# Reshaping a minibinder against a histidine phosphatase family protein

The starting design is a helical minibinder of 77 residues, modelled against a histidine phosphatase family protein from Nitriliruptoria. Every structure and outcome here is computed, with no measured affinity behind it.

Target sequence: MPLLLLRHVHAGDRRSWDGDDRRRPASERGRRQAVGIVEQYADLPVRRILTSPYTRCVESVEPLAAARGVEVERDDALAEGVPLDVVHRLFAQAGPDAVLCSHGDVIGMVVRDLHDRGVDVGGPDGLRWAKGSTWLLAGADPRRPASVRYLPPPQRP

Starting design: MEEDLEKMSDEELIEKAKEAFEDFIKKNFGREPTEEEKEEVAQLIYAAGDAEDLIEFLLKEPTEEELKEFIKDELND

Structure prediction before any mutation:
């Protein structure tokens, strides 16, 4: 039932990347994190995987997609810089047990909005969205989740 | 040598990175870090890899502007 909101894995330093930032790949650490996400999600239902089309986001979900036999669906609604209402429309369309992979600005915006509306996002450090982390949004409407839970990035590189 | 860093727990490495950030500002900019800067770094560093990225960046001796851009990019990337 839950929606899993994943921030892409480690992808190195943007300032050191020469070329189109949308094509900057996951780092070697990031690729290990993506494999770790497979284990971390082992007991979670995954029916659909949607991702920002940026290479680092696609690579974050490819091991999971392969392990679960689920297609990777690219969706511009998860791209860097999209506004909250675009993301909320995608939440409504995604259906149950979806994984949505996006960027720090988008995930931070979603989590801050939930916090500002009074959703308990955790203890004193609840405003967090590390690379490779997941926010689990539980309930019938992920725009108004009954509860949320933070899964830190996989610890094993 | 660098092998001492390799043996740190994730929590120890994260704390060392926060200390390095504050020390860098004091030594290179001649001021204390602001409360906002401390909060941003705390949000930035959740794992050993984030800590390593910050430490490696500080070794490049960034300007104040470059450090601000680094933090912004890491939070929003």
């Amino acid at each position: 039932m839950p929606l899993l909101l994943l921030r892409h894995v480690h992808a190195g330093d943007r300032r050191s990347w020469d070329g189109d930032d949308r094509r900057r790949p996951a780092s070697e650490r990031g690729r290990r994190q993506a494999v770790g996400i497979v284990e971390q999600y082992a007991d979670l239902p995954v029916r659909r995987i949607l991702t920002s089309p940026y290479t680092r986001c696609v690579e974050s979900v490819e091991p999971l997609a392969a392990a679960r036999g689920v297609e990777v669906e690219r969706d511009d609604a998860l791209a860097e810089g999209v506004p909250l209402d675009v993301v909320h429309r995608l939440f409504a369309q995604a259906g149950p047990d979806a994984v949505l992979c996006s960027h720090g600005d988008v995930i931070g915006m979603v989590v801050r909005d939930l916090h500002d509306r009074g959703v308990d996002v955790g203890g004193p450090d609840g405003l967090r969205w590390a690379k490779g982390s997941t926010w689990l949004l539980a309930g019938a409407d992920p725009r108004r989740p009954a509860s949320v839970r933070y899964l830190p990035p996989p610890q094993r590189p | 040598m660098e092998e001492d860093l390799e043996k740190m727990s994730d929590e120890e490495l994260i704390e060392k990175a926060k200390e390095a950030f504050e020390d860098f500002i004091k030594k290179n900019f001649g001021r204390e870090p602001t409360e906002e800067e401390k909060e941003e770094v705390a949000q930035l560093i959740y794992a050993a890899g984030d800590a390593e990225d910050l430490i490696e960046f500080l070794l490049k001796e960034p300007t104040e502007e470059e450090l601000k851009e680094f933090i912004k990019d890491e939070l929003n990337d």

The binder's second helix rests Tyr46 on target Arg128 and Ala130, while Asp53 in its third helix engages target His10 and Arg29. Its fourth helix leads to the terminal Asp77, which sits among target Arg14, Arg24, Arg56 and Lys131.

Each trial alters the best design so far and is compared with it. Substitutions are always in the binder and carry forward only where stated.

## Trial 1

What does p.Glu52Arg + p.Leu75Ile do? Glu52, in helix 3, has no stable target contact; Leu75, in helix 4, makes a backbone hydrogen bond to target Trp129.

Prediction: The design is predicted to bind better, and both substitutions carry forward. Ile75 keeps that bond, and Arg52 finds no lasting partner. Binder Ala47 now packs against target Trp129 and bonds to the backbone of target Ala130. A better-seated helix 2 may explain the gain, though neither substitution can be credited alone.

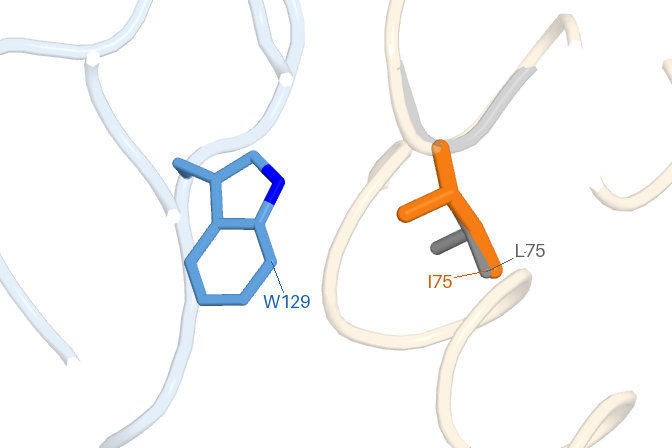
Close-up of p.Leu75Ile beside target Trp129, with the old side chain gray, the new one orange and target residues blue. In every panel, a dashed line is a polar contact in that particular model; the discussion ignores those that don't recur across predictions.

## Trial 2

Does removing a hydroxyl with p.Tyr46Phe matter? Tyr46, in helix 2, now only brushes target Leu127 and Arg128.

Prediction: Expected binding is about the same. Phe46 lies against target Asp125, and the hydroxyl appears dispensable.

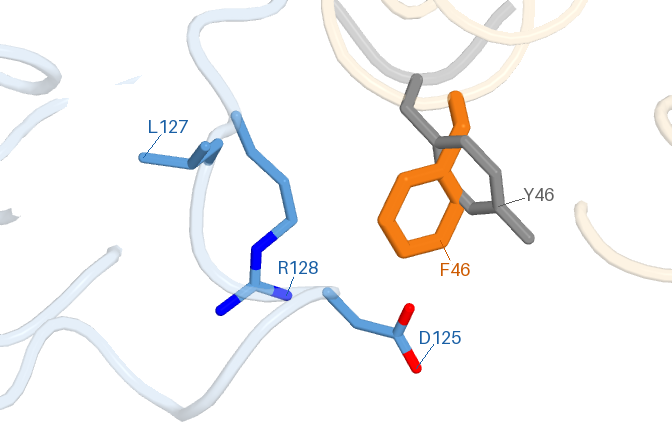
p.Tyr46Phe with target Asp125, Leu127 and Arg128.

## Trial 3

How does the binder's tail take p.Asn76Lys + p.Asp77His? Asn76 bonds to the backbone of target Gly104 and Asp105 and packs against the latter. Asp77 forms salt bridges with target Arg14, Arg24 and Arg56.

Prediction: The pair underperforms in silico. Lys76 keeps the backbone bonds but loses the packing. His77 hydrogen-bonds to target Arg14 and Glu80, while the salt bridges and the backbone bonds to target Arg7 and Gly104 disappear. A disturbed fit of the tail is plausible, with either substitution possibly responsible.

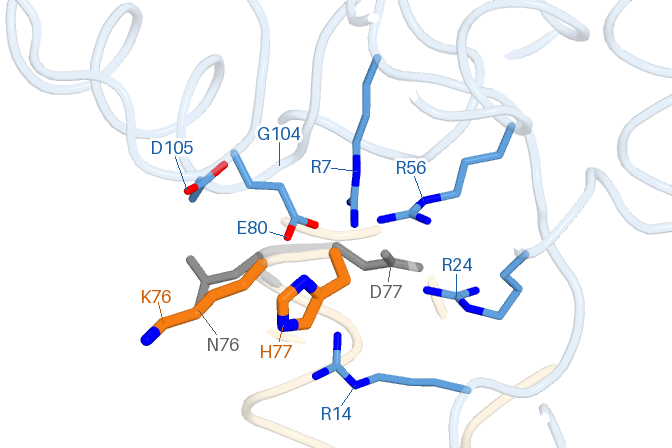
p.Asn76Lys + p.Asp77His with target Arg7, Arg14, Arg24, Arg56, Glu80, Gly104 and Asp105.

## Trial 4

What follows from p.Asp53Phe + p.Ile75Leu? Asp53 has a hydrogen bond to target His10 and a salt bridge with target Arg29; Ile75 bonds through its backbone to target Trp129.

Prediction: These substitutions are predicted to impair binding. Phe53 only grazes His10, and Leu75 lacks the Trp129 bond. A phenyl ring cannot replace a carboxylate's polar interactions, a likely cost, although the change at 75 may contribute.

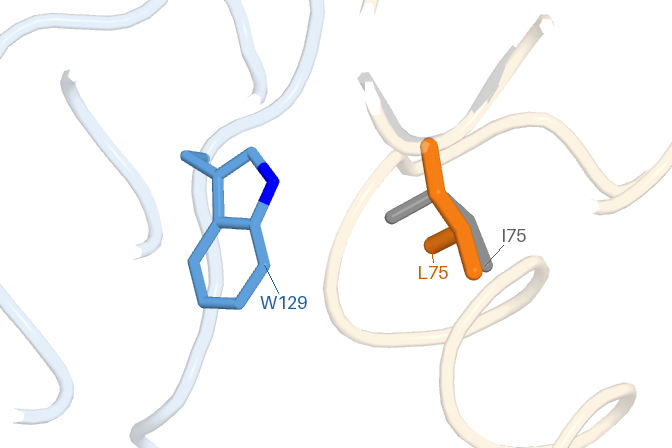
p.Ile75Leu beside target Trp129.

## Trial 5

What happens with the bulkier p.Ala48Phe in helix 2? Ala48 lightly touches target Arg7, Ala130 and Lys131.

Prediction: The design performs about equally in silico. Phe48 packs against target Trp129, but binder Ala47 shifts from that residue to target Arg128, so one contact may simply replace another.

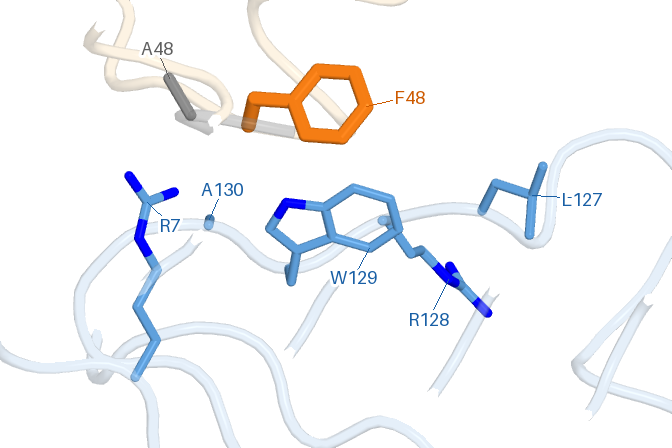
p.Ala48Phe with target Arg7, Leu127, Arg128, Trp129 and Ala130.

## Trial 6

What about the aromatic-to-polar p.Phe57Gln? Phe57, in helix 3, skims target Asp13 and Arg15.

Prediction: Little change in binding is expected. Gln57 skims the same residues, suggesting that the ring contributes little here. Binder Ala47 and Ile75 lose their backbone bonds to the target without an evident penalty.

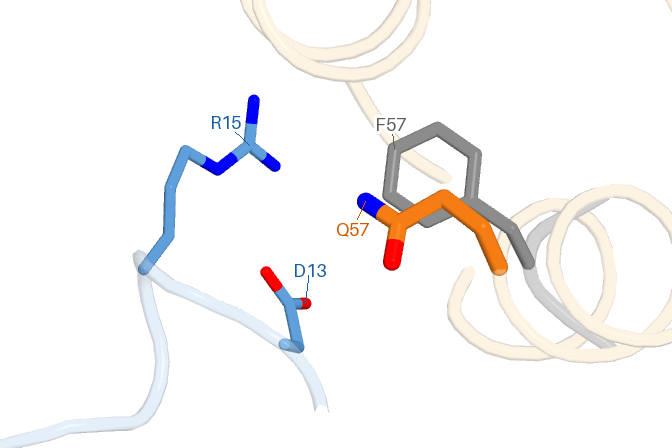
p.Phe57Gln near target Asp13 and Arg15.

## Trial 7

Does p.Glu69Asn, which removes a charge from helix 4, make a difference? Glu69 has only slight contact with target Arg15.

Prediction: Modelled binding stays roughly level. Asn69 is just as peripheral, and there was no stable salt bridge to lose.

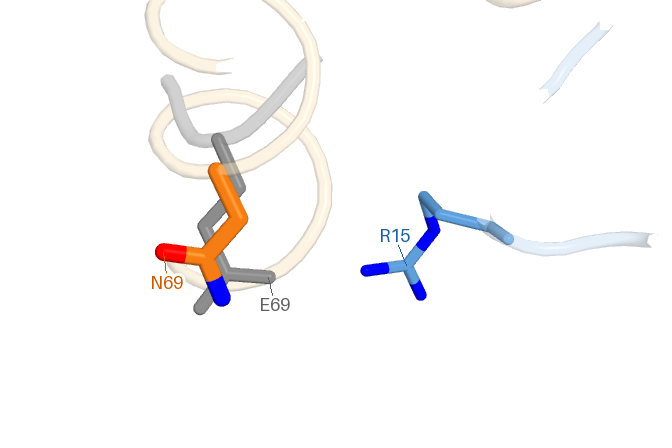
p.Glu69Asn near target Arg15.

## Trial 8

How do two aromatics, p.Glu6Trp + p.Gln43Tyr, fare? Glu6, in an N-terminal loop, grazes target Arg156; Gln43, in helix 2, grazes target Arg112 and Trp129.

Prediction: Together they are expected to hurt binding. Trp6 remains marginal, while Tyr43 hydrogen-bonds to Arg112 and packs against Trp129. These added contacts do not explain the decline.

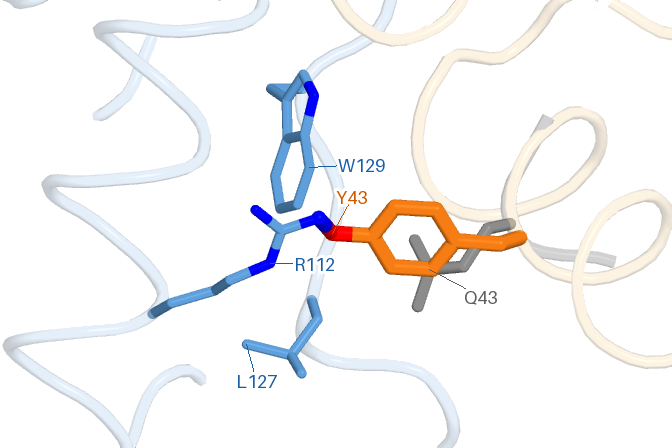
p.Gln43Tyr with target Arg112, Leu127 and Trp129.

## Trial 9

What comes of p.Ile14Glu + p.Gln43Ile? Ile14, in helix 1, has no persistent target contact, and Gln43 sits loosely by target Arg112 and Trp129.

Prediction: This pair outperforms the best design so far in silico and is carried forward. Ile43 packs against Trp129, and Glu14 just reaches target Arg128. A compact hydrophobic side chain may suit the indole ring, and an acid the nearby arginine, but their contributions are not separated.

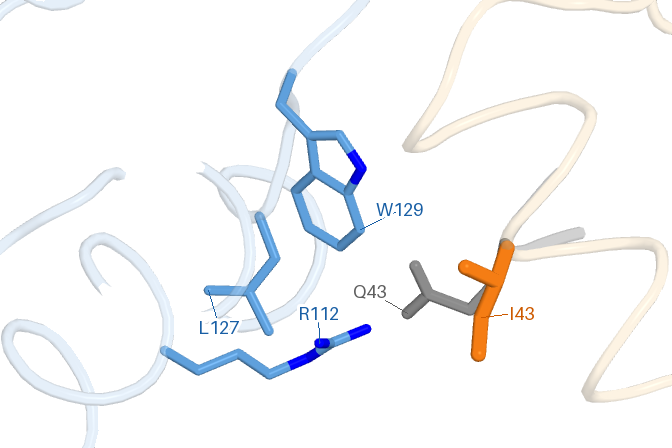
p.Gln43Ile with target Arg112, Leu127 and Trp129.

## Trial 10

What is the effect of p.Tyr46Phe + p.Glu74Leu? Tyr46 brushes target Arg128. Glu74, in helix 4, makes a backbone bond to target Arg7 and a salt bridge with target Lys131.

Prediction: The variant is predicted to bind worse. Phe46 still brushes Arg128 and Leu74 keeps the backbone bond, but Lys131 loses its bridges to binder positions 50, 53 and 74. Since p.Tyr46Phe alone was neutral in an earlier background, losing Glu74 is the likelier cause.

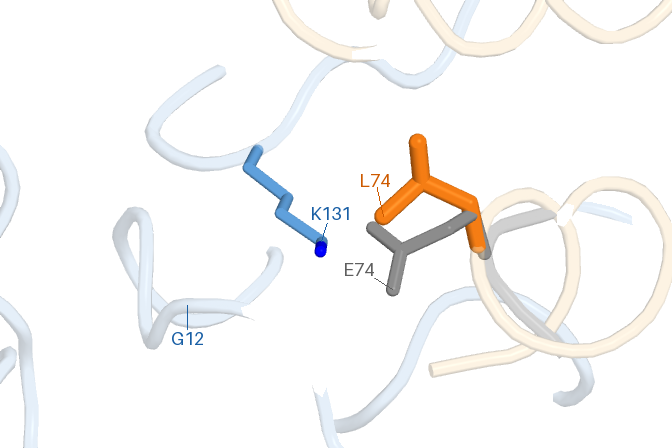
p.Glu74Leu with target Gly12 and Lys131.

## Trial 11

Where does p.Asp53Asn + p.Glu66Asp lead? Asp53 bonds to target His10 and pairs with target Arg29 and Lys131. Glu66, in helix 4, lies against target Arg15.

Prediction: Computed binding gets worse. Asp66 gains a salt bridge with Arg15, while Asn53 retains the His10 bond but neither bridge. As in trial 4, the missing charge at 53 is a reasonable but unisolated suspect.

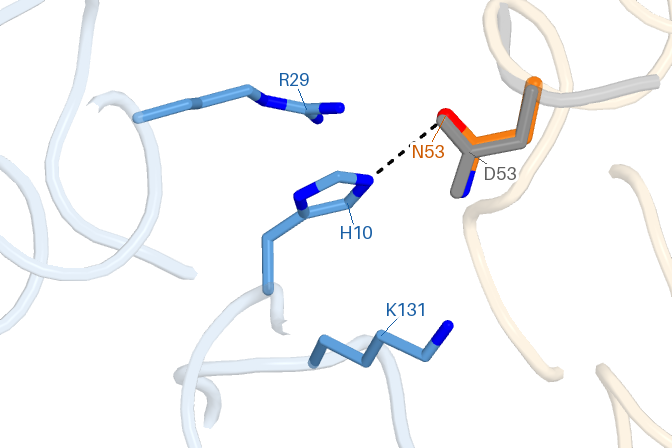
p.Asp53Asn with target His10, Arg29 and Lys131.

## Trial 12

What does p.Ile43Gln + p.Ile75Met bring? Both isoleucines meet target Trp129, Ile43 by packing and Ile75 through a backbone hydrogen bond.

Prediction: The combination underperforms in silico. Gln43 only brushes target Arg112, and Met75 makes glancing contacts without the bond. Loosening both holds on Trp129 probably accounts for the result.

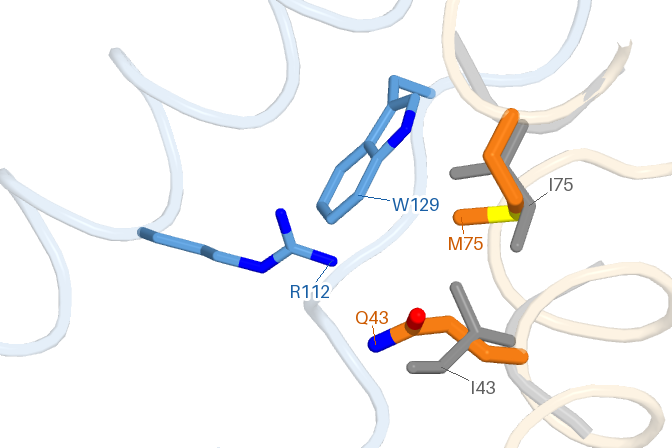
p.Ile43Gln + p.Ile75Met with target Arg112 and Trp129.

## Trial 13

How does the design respond to p.Asp10Gln + p.Glu66Trp? Asp10, in helix 1, grazes target Gln155, and Glu66 rests on target Arg15.

Prediction: No clear shift in binding is predicted. Gln10 has no stable contact and Trp66 scarcely meets Arg15, suggesting that neither position carries much of the interface.

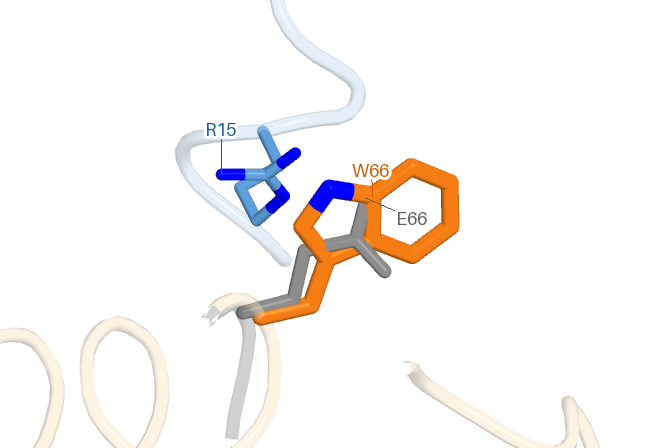
p.Glu66Trp near target Arg15.

## Trial 14

What if an arginine changes place, as in p.Tyr46Arg + p.Arg52Met? Tyr46 skims target Arg128, while Arg52 lies near the like charges of target Arg29 and Arg156.

Prediction: The exchange is predicted to impair binding. Met52 removes that charge pairing, and Arg46 packs against target Asp125 and Arg128. However, binder Ile43 leaves target Trp129 and binder Asp53 loses its bridge to target Lys131. A shift of helix 2 may outweigh the gains.

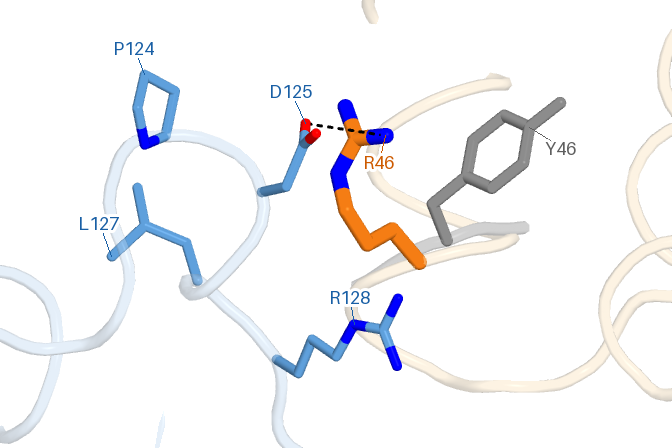
p.Tyr46Arg with target Pro124, Asp125, Leu127 and Arg128.

## Trial 15

What does trimming helix 3 with p.Asp50Ala do? Asp50 forms a salt bridge with target Lys131.

Prediction: This substitution is expected to help binding, and it carries forward. Ala50 has no stable target contact, and binder Asp53 also lets go of Lys131, so the contacts offer no direct explanation. Alanine's preference for helices, or less crowding of acids around one lysine, could be responsible.

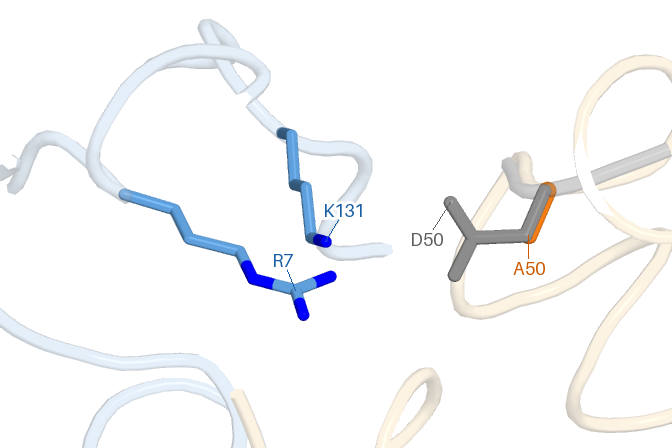
p.Asp50Ala with target Arg7 and Lys131.

## Trial 16

How does p.Ala48Tyr + p.Asp77Met play out? Ala48 lightly touches target Arg7, Trp129, Ala130 and Lys131. Asp77 bridges to target Arg14, Arg24, Arg56 and Lys131.

Prediction: The design is predicted to bind far worse. Met77 keeps its backbone bonds but no salt bridges. Tyr48 packs against target Gly104 and Trp129, while binder Ile43 and Ile75 lose their holds on Trp129 and binder Glu74 its bond to Arg7. Tyrosine may displace these neighbours, although phenylalanine was tolerated here earlier and the methionine could share responsibility.

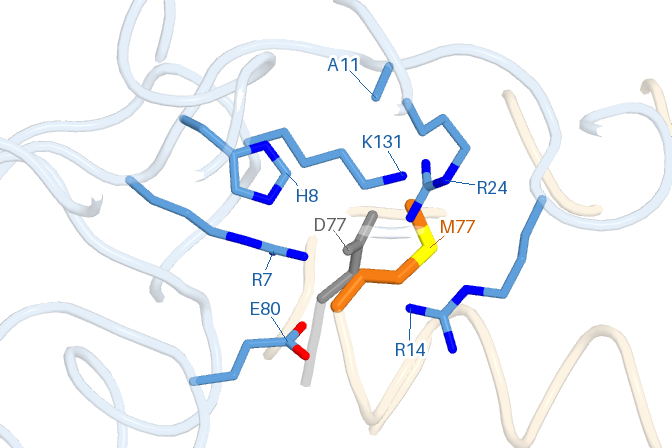
p.Asp77Met with target Arg7, His8, Arg14, Arg24, Glu80 and Lys131.

## Trial 17

What about p.Asp77Leu alone? Besides its salt bridges, Asp77 makes backbone bonds to target Arg7, His8 and Gly104, and sits near the acidic target Asp21 and Glu80.

Prediction: Computed binding is essentially unchanged. Leu77 loses the bridges, keeps the backbone bonds and packs against target Arg14. New packing and relief from the nearby acids may offset the loss. Missing salt bridges alone are therefore unlikely to explain trials 3 and 16.

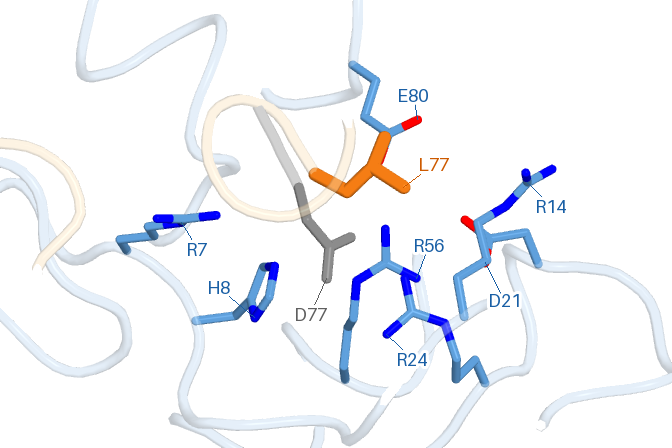
p.Asp77Leu with target Arg7, His8, Arg14, Asp21, Arg24, Arg56 and Glu80.

## Trial 18

Does the charge reversal p.Asp73Lys matter? Asp73, in helix 4, just brushes target Arg14 and Arg15.

Prediction: It is expected to neither help nor hurt appreciably. Lys73 packs against Arg14 and bonds to it through the backbone, and binder Glu74 gains a bridge to that arginine. These gains may balance the added positive charge.

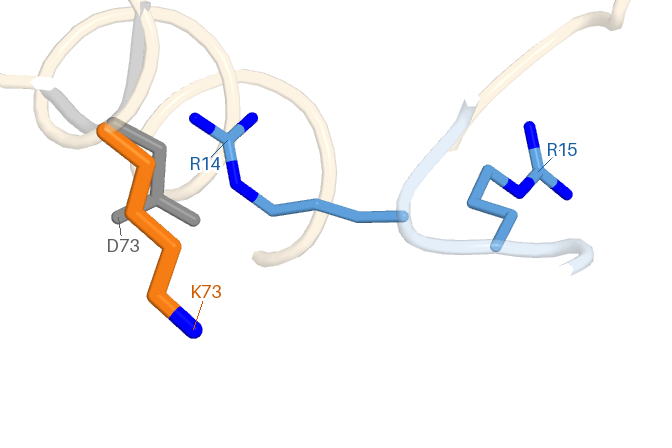
p.Asp73Lys with target Arg14 and Arg15.

## Trial 19

What results from p.Gly49Asn + p.Asp53Asn? Gly49, in the loop between helices 2 and 3, grazes target Ala130. Asp53 engages target His10 and Arg29.

Prediction: The pair underperforms by a wide margin in silico. Asn49 still grazes Ala130, but Asn53 loses both the hydrogen bond and the salt bridge. Replacing a flexible glycine may strain the turn and compound the loss of charge.

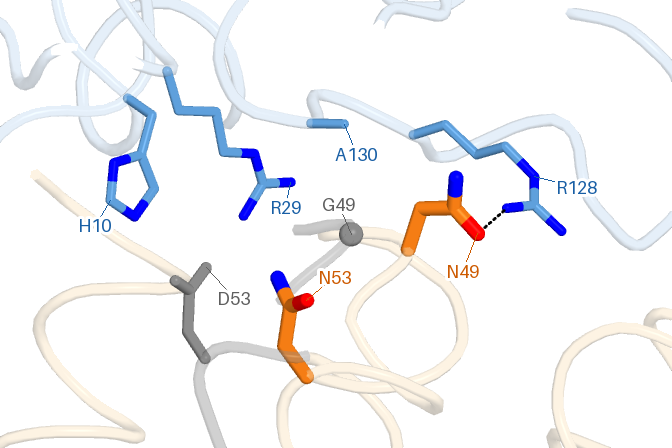
p.Gly49Asn + p.Asp53Asn with target His10, Arg29, Arg128 and Ala130.

## The final design and what the target wants

The overall best comes from trial 15 and carries p.Ile14Glu + p.Gln43Ile + p.Asp50Ala + p.Glu52Arg + p.Leu75Ile. It is predicted to bind far better than the starting design, with a confidently modelled interface.

Final design: MEEDLEKMSDEELEEKAKEAFEDFIKKNFGREPTEEEKEEVAILIYAAGAARDLIEFLLKEPTEEELKEFIKDEIND

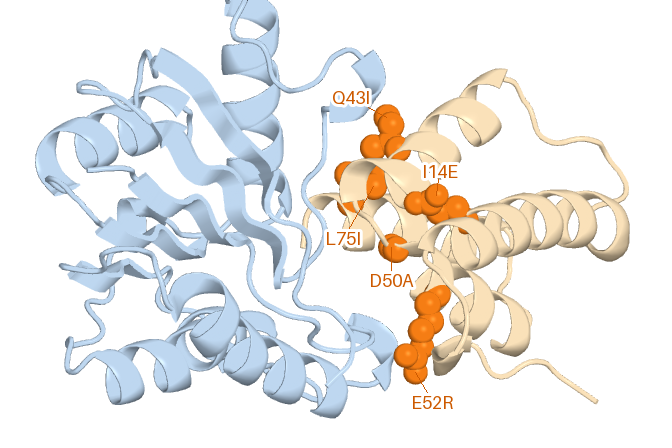
The final complex, with the target pale blue, the binder pale orange and side chains that differ from the start as orange spheres.

The predictions favor compact hydrophobic packing on target Trp129 from binder Ile43 and Ala47, with isoleucine at 75 supporting a backbone bond to the same residue. They also favor two binder acids: Asp53 facing target His10 and Arg29, and Glu74 facing target Lys131. Every variant replacing either acid is predicted to bind worse. These preferences come from paired substitutions and remain inferences.

The binder's tail, positions 74 to 77, anchors through backbone bonds to target Arg7, His8, Gly104, Asp105 and Trp129. Preserving that fit appears more important than the side-chain charge at 77, where leucine serves as well as aspartate. Binder positions 57, 69 and 73 also tolerate the changes tried.

Extra salt bridges and bulk are not reliably rewarded: alanine is favored over aspartate at binder position 50, and no added aromatic brings a predicted gain. The predictions argue for keeping binder Gly49, tentatively, and for avoiding changes that remove the charge at 53 or 74 or loosen the hold on target Trp129.